# Nanobody design against Regulator of G-protein signaling 1

Target, Regulator of G-protein signaling 1 from Phasianidae: MLVAGGQGVFREFLKSEFSEENIEFWLACEDYKKTKADHLHGKAERIYEEFVQSDAIKQINIDHQMREATAKRAQDPTHTSFDEAQRTVYILMERDSYPRFLKSKTYLNLLNQLQTNNSK

Starting nanobody (both chains are numbered sequentially, without an antibody scheme): QVKLQESGGGLVQPGESLTLSCAVSVRDFSLYALGWYRQAPGKQREMVASIGQFGITDYLDSVKGRFTVSRDNTKNTVKLQMNSLKPEDTAIYYCNAFRFSPDGLYGYWGQGTQVTVSS

This is the structural model for those sequences.
């Protein structure tokens, strides 16, 4: 069953815990994979500048080696240029944010809403 | 059609063990986080155990060391091994499958299986 608006609920949960950059980066990478080849360079540059470079405003929490490798892949981008960084960020969310979200009143209320209303 | 079918519930004595199993009929099962929730009469549903896409597990504090969650991506199943059962573990146990995607959250429940630990 698809939960409409559930992505916004998870994003707001992460914002309350100061982790919003991870989900925003993950979503940007999903959009990037769907980008036509002739627009890849522009989007790769924006993703790099916003999330990856050392002074990025929404810098994701990846280690030095991953940051350097991702920077290199963004300079000559392909549809897979951010895949490893995206996977790393997803694992961080799965380890740290998901357990708290899945136990939260926010998620439990959403699931009860689904049972009662058969959300569409 | 998505179906979650729990099995393995029953009536047991304190200290005994049960294994719950859930067959999860979804496309791309390996992309889902899976979990077990329980609801005792008159109480709110609570998360008991979860296992993510990459195998990272988490547990309710009161069941740590007694319960173990596992998944089998070839059989599309999630299991909960429950050891050293106590009367306070009595509840309906629900299987849950959860996936984050760009379109939103995909979440599914099973119908539940009763676990009763005699007092």
């Amino acid at each position: 069953m698809l939960v409409a608006g559930g992505q916004g609920v998870f994003r707001e949960f992460l914002k309350s815990e100061f982790s919003e950059e991870n989900i925003e980066f993950w979503l940007a990478c999903e959009d990037y994979k769907k980008t036509k080849a002739d627009h890849l360079h522009g989007k790769a540059e924006r993703i790099y500048e916003e999330f990856v470079q050392s002074d990025a405003i929404k810098q994701i929490n990846i280690d030095h080696q991953m940051r350097e490798a991702t920077a290199k892949r963004a300079q000559d981008p392909t549809h897979t240029s951010f895949d490893e960084a995206q996977r790393t960020v997803y694992i961080l969310m799965e380890r740290d944010s998901y357990p708290r979200f899945l136990k939260s009143k926010t998620y439990l209320n959403l699931l009860n809403q689904l049972q009662t209303n058969n959300s569409k | 059609q998505v179906k979650l079918q729990e099995s393995g519930g029953g009536l047991v004595q304190p200290g005994e063990s049960l294994t719950l199993s859930c067959a999860v009929s979804v496309r791309d099962f390996s992309l889902y986080a899976l979990g077990w929730y329980r609801q005792a009469p008159g109480k709110q549903r609570e998360m008991v155990a979860s296992i993510g896409q990459f195998g990272i597990t988490d547990y309710l504090d009161s069941v740590k060391g007694r319960f173990t969650v596992s998944r089998d991506n070839t059989k599309n199943t999630v299991k909960l091994q429950m050891n050293s059962l106590k009367p306070e573990d009595t509840a309906i146990y629900y299987c849950n499958a959860f996936r984050f995607s760009p379109d939103g959250l995909y979440g599914y429940w099973g119908q539940g299986t009763q676990v009763t630990v005699s007092s």

All structures and changes in binding described here are predicted, not measured.

## Mutant 1: F98D

Binder F98, in CDR3, sits among target Y98, F101, L102 and Y107. With F98D in place, predicted binding falls sharply from that of the starting design, which remains the running best. The mutant cannot be placed reliably on the target. Aspartate probably fills this aromatic, hydrophobic patch poorly and brings a charge that is costly to bury.

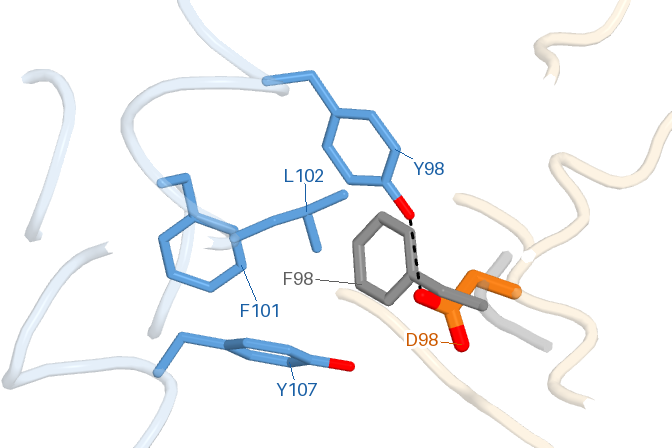
Binder F98D beside target Y98, F101, L102 and Y107, with the old side chain gray, the new one orange and target residues blue. These views use one predicted model apiece and draw its polar contacts as dashes; the text counts only contacts that most of the models share.

## Mutant 2: D103E

Binder D103, in CDR3, only grazes target Q7. With D103E, the modelled complex seems about as tightly bound, and the change is not kept. The longer glutamate reaches target L2, but a charged side chain resting against leucine probably adds little.

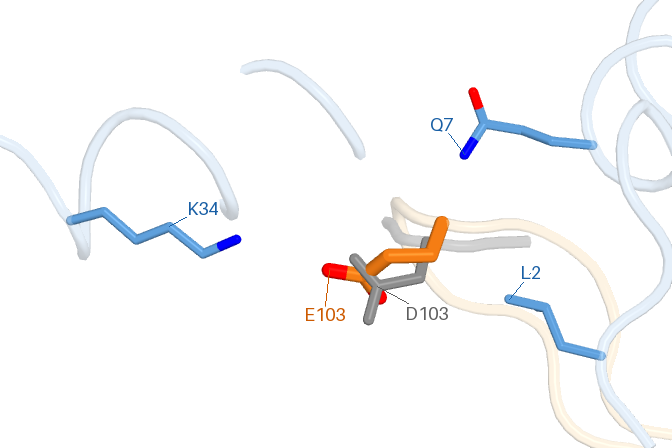
Binder D103E with target L2, Q7 and K34.

## Mutant 3: L105F

Binder L105, in CDR3, lies against target G6 and shares a backbone hydrogen bond with target V3. The prediction for L105F is essentially unaltered binding, so leucine stays. Phenylalanine keeps both interactions and also reaches target Y107, L110 and L111. The contacts do not explain why this added hydrophobic packing brings no gain.

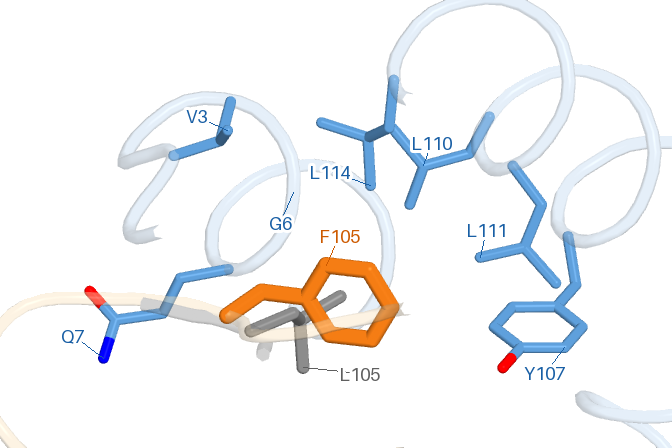
Binder L105F with target V3, G6, Y107, L110 and L111.

## Mutant 4: F54L and F98D

This mutant pairs F98D with F54L in CDR2, where binder F54 contacts target R87, Y90, I91 and E94 and hydrogen-bonds to E94 through its backbone. With the running best as the baseline, the pair greatly lowers predicted affinity and is dropped. No dependable binding geometry emerges. F98D alone already produces a large loss, so the effect of F54L is hidden.

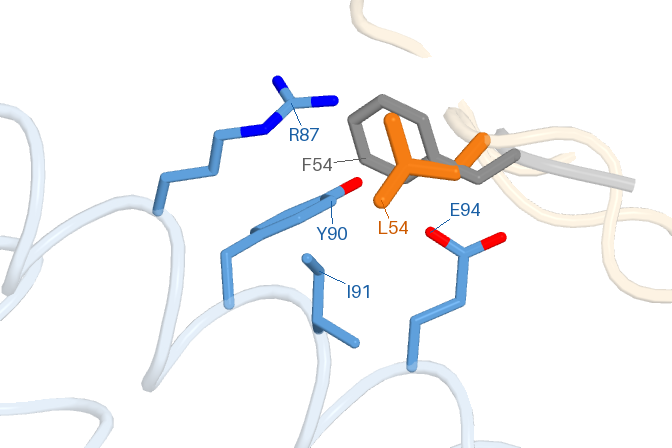
Binder F54L with target R87, Y90, I91 and E94.

## Mutant 5: Q53F

Binder Q53, in CDR2, rests against target Y90 and hydrogen-bonds to it, while its backbone bonds to target E94. With Q53F, the binder is expected to grip the target worse, and glutamine stays. The new arrangement is uncertain, but a rigid, nonpolar ring may fit poorly beside the Y90 hydroxyl and charged E94.

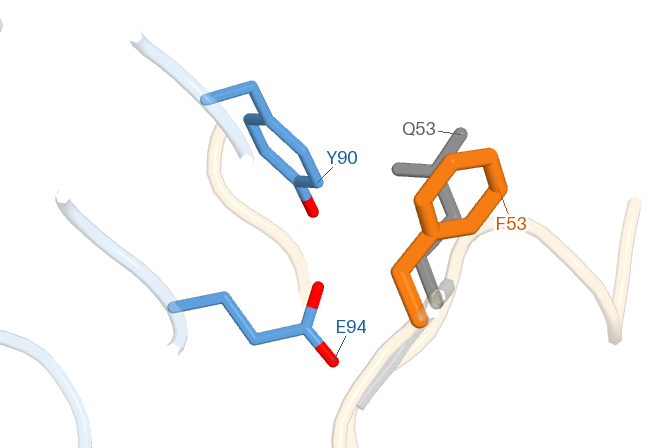
Binder Q53F with target Y90 and E94.

## Mutant 6: F100L and L105Q

Both changes lie in CDR3. Binder F100 contacts target Q7, F10, I23, W26 and L27, while binder L105 runs alongside target V3 and G6. With F100L and L105Q in place, computed binding falls steeply, and neither is kept. There is no trustworthy structure to inspect. Branched leucine may fit position 100 poorly, or position 105 may need a nonpolar side chain, but the two effects cannot be separated.

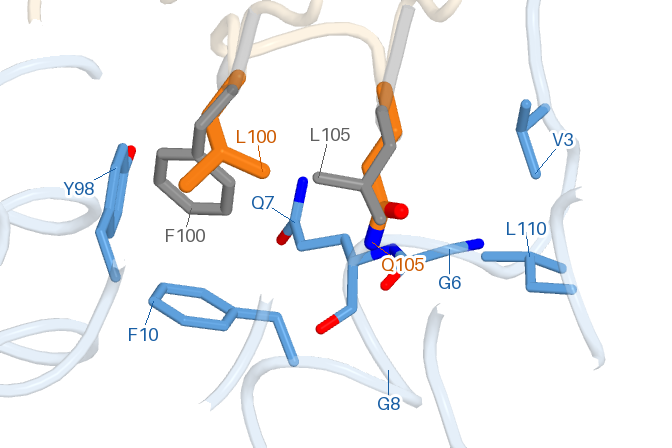
Binder F100L and L105Q, laid onto the earlier design's pose, with target V3, G6, Q7, F10 and Y98.

## Mutant 7: F54N and Y108H

Binder F54 covers the target helix from R87 to E94, and binder Y108, in CDR3, touches target M1 and hydrogen-bonds to its backbone. With F54N and Y108H, the modelled complex seems more loosely bound, so the running best stands. The mutant's placement is unresolved. Both replacements are smaller and more polar, and either could give up useful packing.

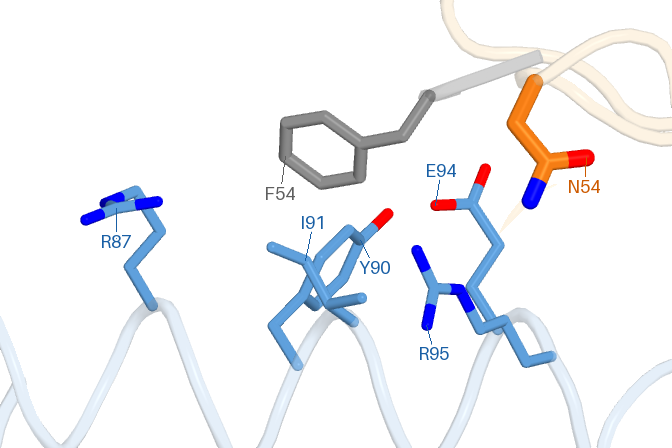
Binder F54N with target R87, Y90, I91, E94 and R95.

## Mutant 8: F54Y and G107I

Binder F54 lies on target R87, Y90, I91 and E94, while binder G107, in CDR3, shares only a backbone hydrogen bond with target M1. The prediction for F54Y with G107I is greatly improved binding, and this mutant becomes the running best.

Binder Y54 keeps the phenylalanine's contacts. Binder I107 retains the backbone bond and adds packing against target V3, Y107, L110 and L114. Elsewhere, binder Y37 meets target L111 and binder D103 meets target L2. Filling a hydrophobic space that glycine leaves empty is a plausible explanation, although neither change is tested alone.

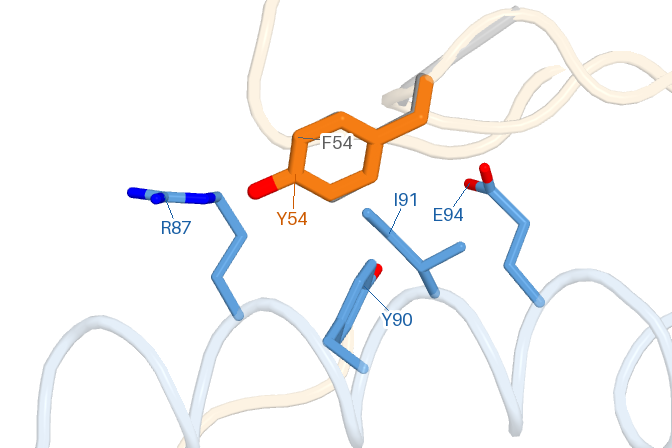
Binder F54Y with target R87, Y90, I91 and E94.

## Mutant 9: G52K

Binder G52, in CDR2, makes only marginal contact with target E94. Relative to the running best, G52K lowers predicted affinity by a wide margin and is discarded. Lysine might seem a natural partner for that glutamate, yet no reliable complex results. The position may lack room for a side chain, or the loop may need glycine's backbone freedom.

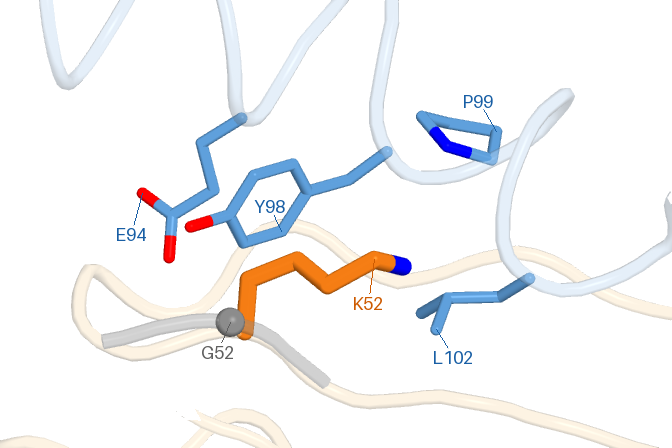
Binder G52K with target E94, Y98, P99 and L102.

## Mutant 10: I56F and D103E

Binder I56, in CDR2, contacts target E94 and R95, and binder D103 now lies against target L2. With I56F and D103E, the binder is predicted to grip the target better, and both changes enter the running best.

Binder F56 extends its packing to target I91 and gains a backbone hydrogen bond to target E94, while binder E103 stays on target L2. Binder A33 picks up target Y98, and binder F100 trades target Q7 and L27 for Y90 and M93. D103E alone is neutral in the starting design, so the ring's broader coverage of the helix is the likelier source of the gain.

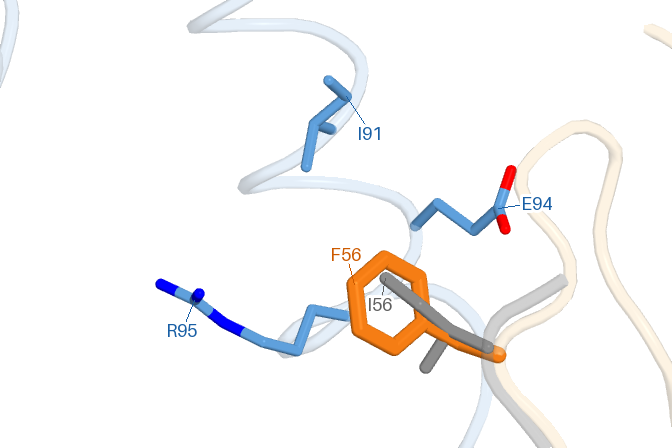
Binder I56F with target I91, E94 and R95.

## Mutant 11: F56M

Binder F56 spans target I91, E94 and R95, with its backbone bonded to E94. With F56M in place, predicted binding falls sharply, so phenylalanine stays. Methionine still touches E94 and R95 but misses I91, and the backbone bonds to E94 from binder positions 55 and 56 both disappear. The flat, rigid ring probably seats the loop in a way that a flexible chain cannot.

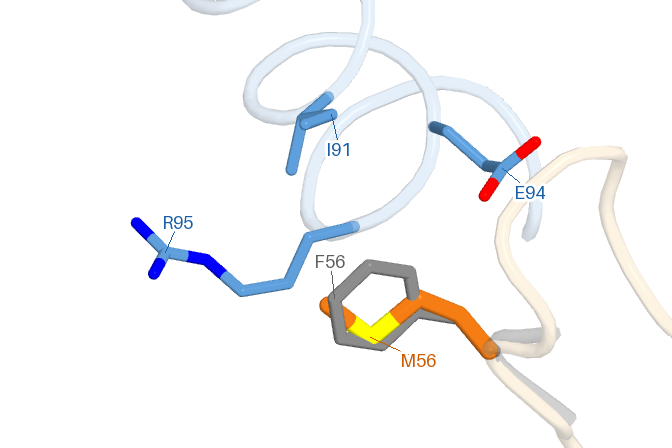
Binder F56M with target I91, E94 and R95.

## Mutant 12: F56Y and A97V

Binder F56 rests on target I91, E94 and R95, while binder A97, in CDR3, just brushes target Y107. With F56Y and A97V, the computed complex seems more loosely bound, and neither is kept. Both new residues preserve the old contacts, though binder F100 shifts back from target Y90 and M93 to Q7 and L27. The contacts offer no clear explanation, and either the added hydroxyl or the bulkier valine could be responsible.

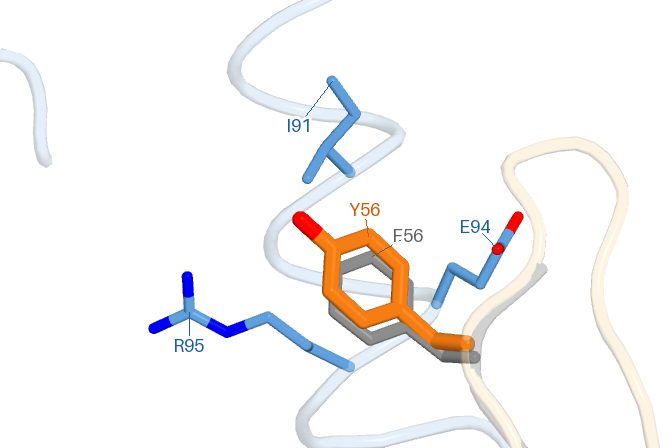
Binder F56Y with target I91, E94 and R95.

## Mutant 13: F100Q

In the running best, binder F100 sits among target F10, I23, W26, Y90 and M93. The prediction for F100Q is improved binding, making this mutant the running best.

Glutamine stays against target I23 and W26 and forms hydrogen bonds to target Q7 and Y98. Binder L105 and Y106 gain contacts with target F101 and M1, respectively. Some interactions go, including the hydrogen bonds from binder Q53 to target Y90 and from binder P102 to target Q7. This largely hydrophobic site appears to reward a side chain that can also satisfy its polar groups.

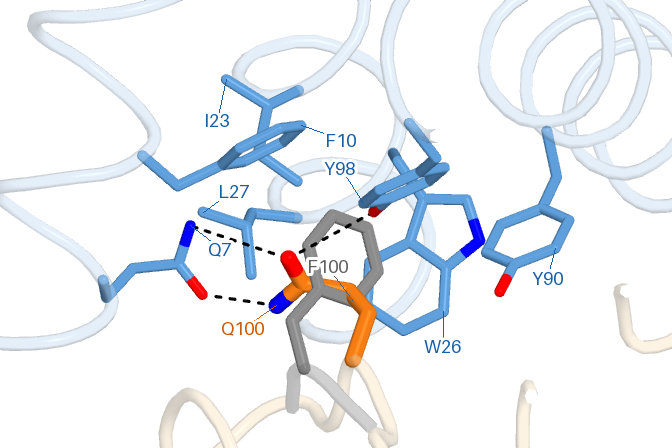
Binder F100Q with target Q7, F10, I23, W26, Y90 and Y98.

## Mutant 14: Q53N and F56D

Binder Q53 touches target Y90, binder F56 covers target I91, E94 and R95, and both bond to E94 through their backbones. Against the running best, Q53N with F56D lowers predicted affinity, and the pair is dropped.

Binder N53 hydrogen-bonds to target E94, and binder D56 forms a salt bridge with target R95. However, binder Y54 loses target R87 and Y90 along with its backbone bond to E94. The new polar pairings probably fail to repay the lost packing and backbone bonds.

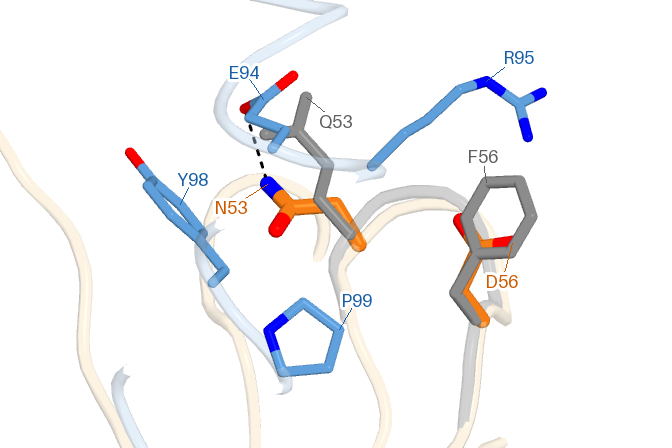
Binder F56D and Q53N, with the old binder laid onto the new pose, beside target E94, R95, Y98 and P99.

## Mutant 15: Y54L and G104D

Binder Y54 contacts target R87, Y90, I91 and E94, while binder G104, in CDR3, skims target L2 and Q7. With Y54L and G104D, the binder is expected to grip the target far worse, so the running best holds.

Binder L54 no longer reaches target R87, and binder D104 settles against target L2. The hydrogen bonds from binder F56 to target E94 and from binder Q100 to target Q7 are lost. Removing the ring may loosen CDR2, and replacing glycine may distort CDR3, but the share of each is unknown.

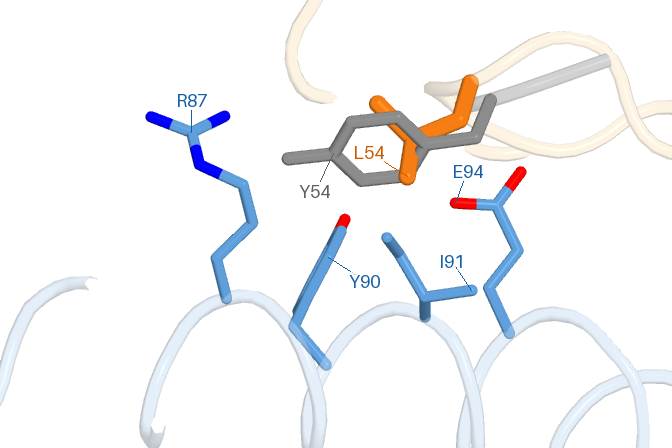
Binder Y54L with target R87, Y90, I91 and E94.

## Mutant 16: G52N and F56L

Binder G52 is just within reach of target E94, and binder F56 lies across target I91, E94 and R95. With G52N and F56L in place, modelled binding falls steeply, and both are discarded.

Binder N52 and L56 make only glancing contact with the helix. Binder Q53 loses target Y90 and its backbone bond to target E94, and binder Y54 loses target R87. CDR2 appears to slip from its seat. Either change could cause this, given the separate results for G52K and F56M.

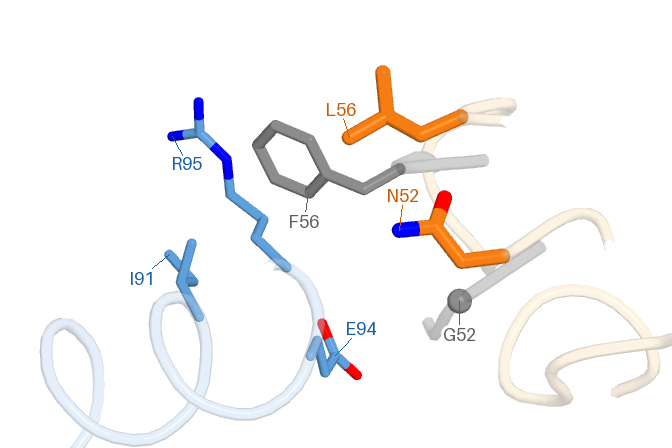
Binder F56L and G52N with target I91, E94 and R95.

## Mutant 17: Y59I and I107K

Binder Y59, in CDR2, scarcely meets target K103. Binder I107 bonds to the backbone of target M1 and nestles among target V3, Y107, L110 and L114. With Y59I and I107K, the predicted complex seems much more loosely bound, and neither is kept. Its structure is too uncertain to assign contacts. A lysine charge in that hydrophobic patch is a likely cost, though Y59I may also contribute.

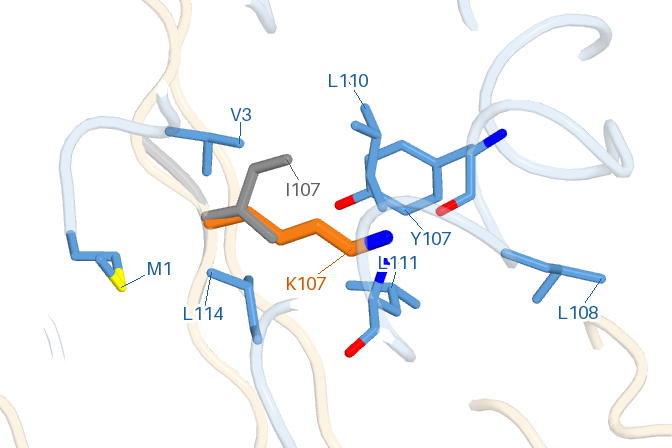
Binder I107K, laid onto the earlier design's pose, with target M1, V3, Y107, L110 and L114.

## The final design

The overall best is mutant 13, which carries F54Y, I56F, F100Q, D103E and G107I. It is predicted to bind far better than the starting design, and its interface is modelled with confidence.

Final sequence: QVKLQESGGGLVQPGESLTLSCAVSVRDFSLYALGWYRQAPGKQREMVASIGQYGFTDYLDSVKGRFTVSRDNTKNTVKLQMNSLKPEDTAIYYCNAFRQSPEGLYIYWGQGTQVTVSS

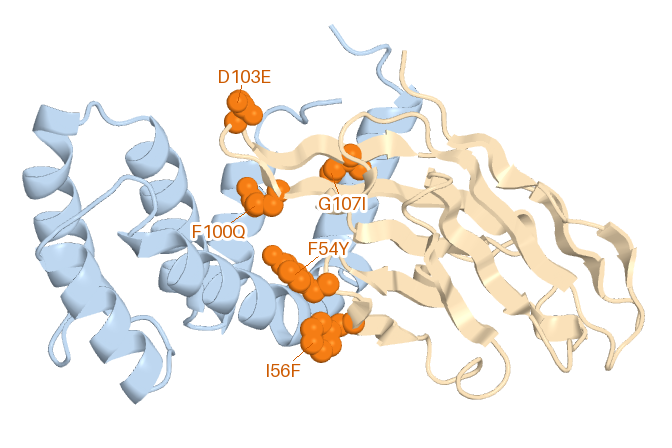
The whole final complex, with the target pale blue, the binder pale orange and the side chains that differ from the start as orange spheres.

## What this target wants from a binder

In CDR2, the predictions favor aromatic rings along the target helix from R87 to R95: tyrosine or phenylalanine at binder position 54 and phenylalanine at 56. They also favor glycine at 52 and glutamine at 53, in a loop whose backbone hydrogen-bonds to target E94.

In CDR3, they favor binder F98 against target Y98, F101, L102 and Y107, and glutamine at binder position 100 to bond with target Q7 and Y98. Isoleucine at binder position 107 appears to suit the patch around target L110 and L114, though its gain is seen only together with F54Y. The backbones of binder residues 105 and 107 pair with target V3 and M1. In the starting design, binder position 105 accepts leucine or phenylalanine, and 103 accepts either acidic residue.

The predictions argue against charge at binder position 98 and probably 107, against replacing binder G52, and against giving up the CDR2 rings, even in exchange for a salt bridge.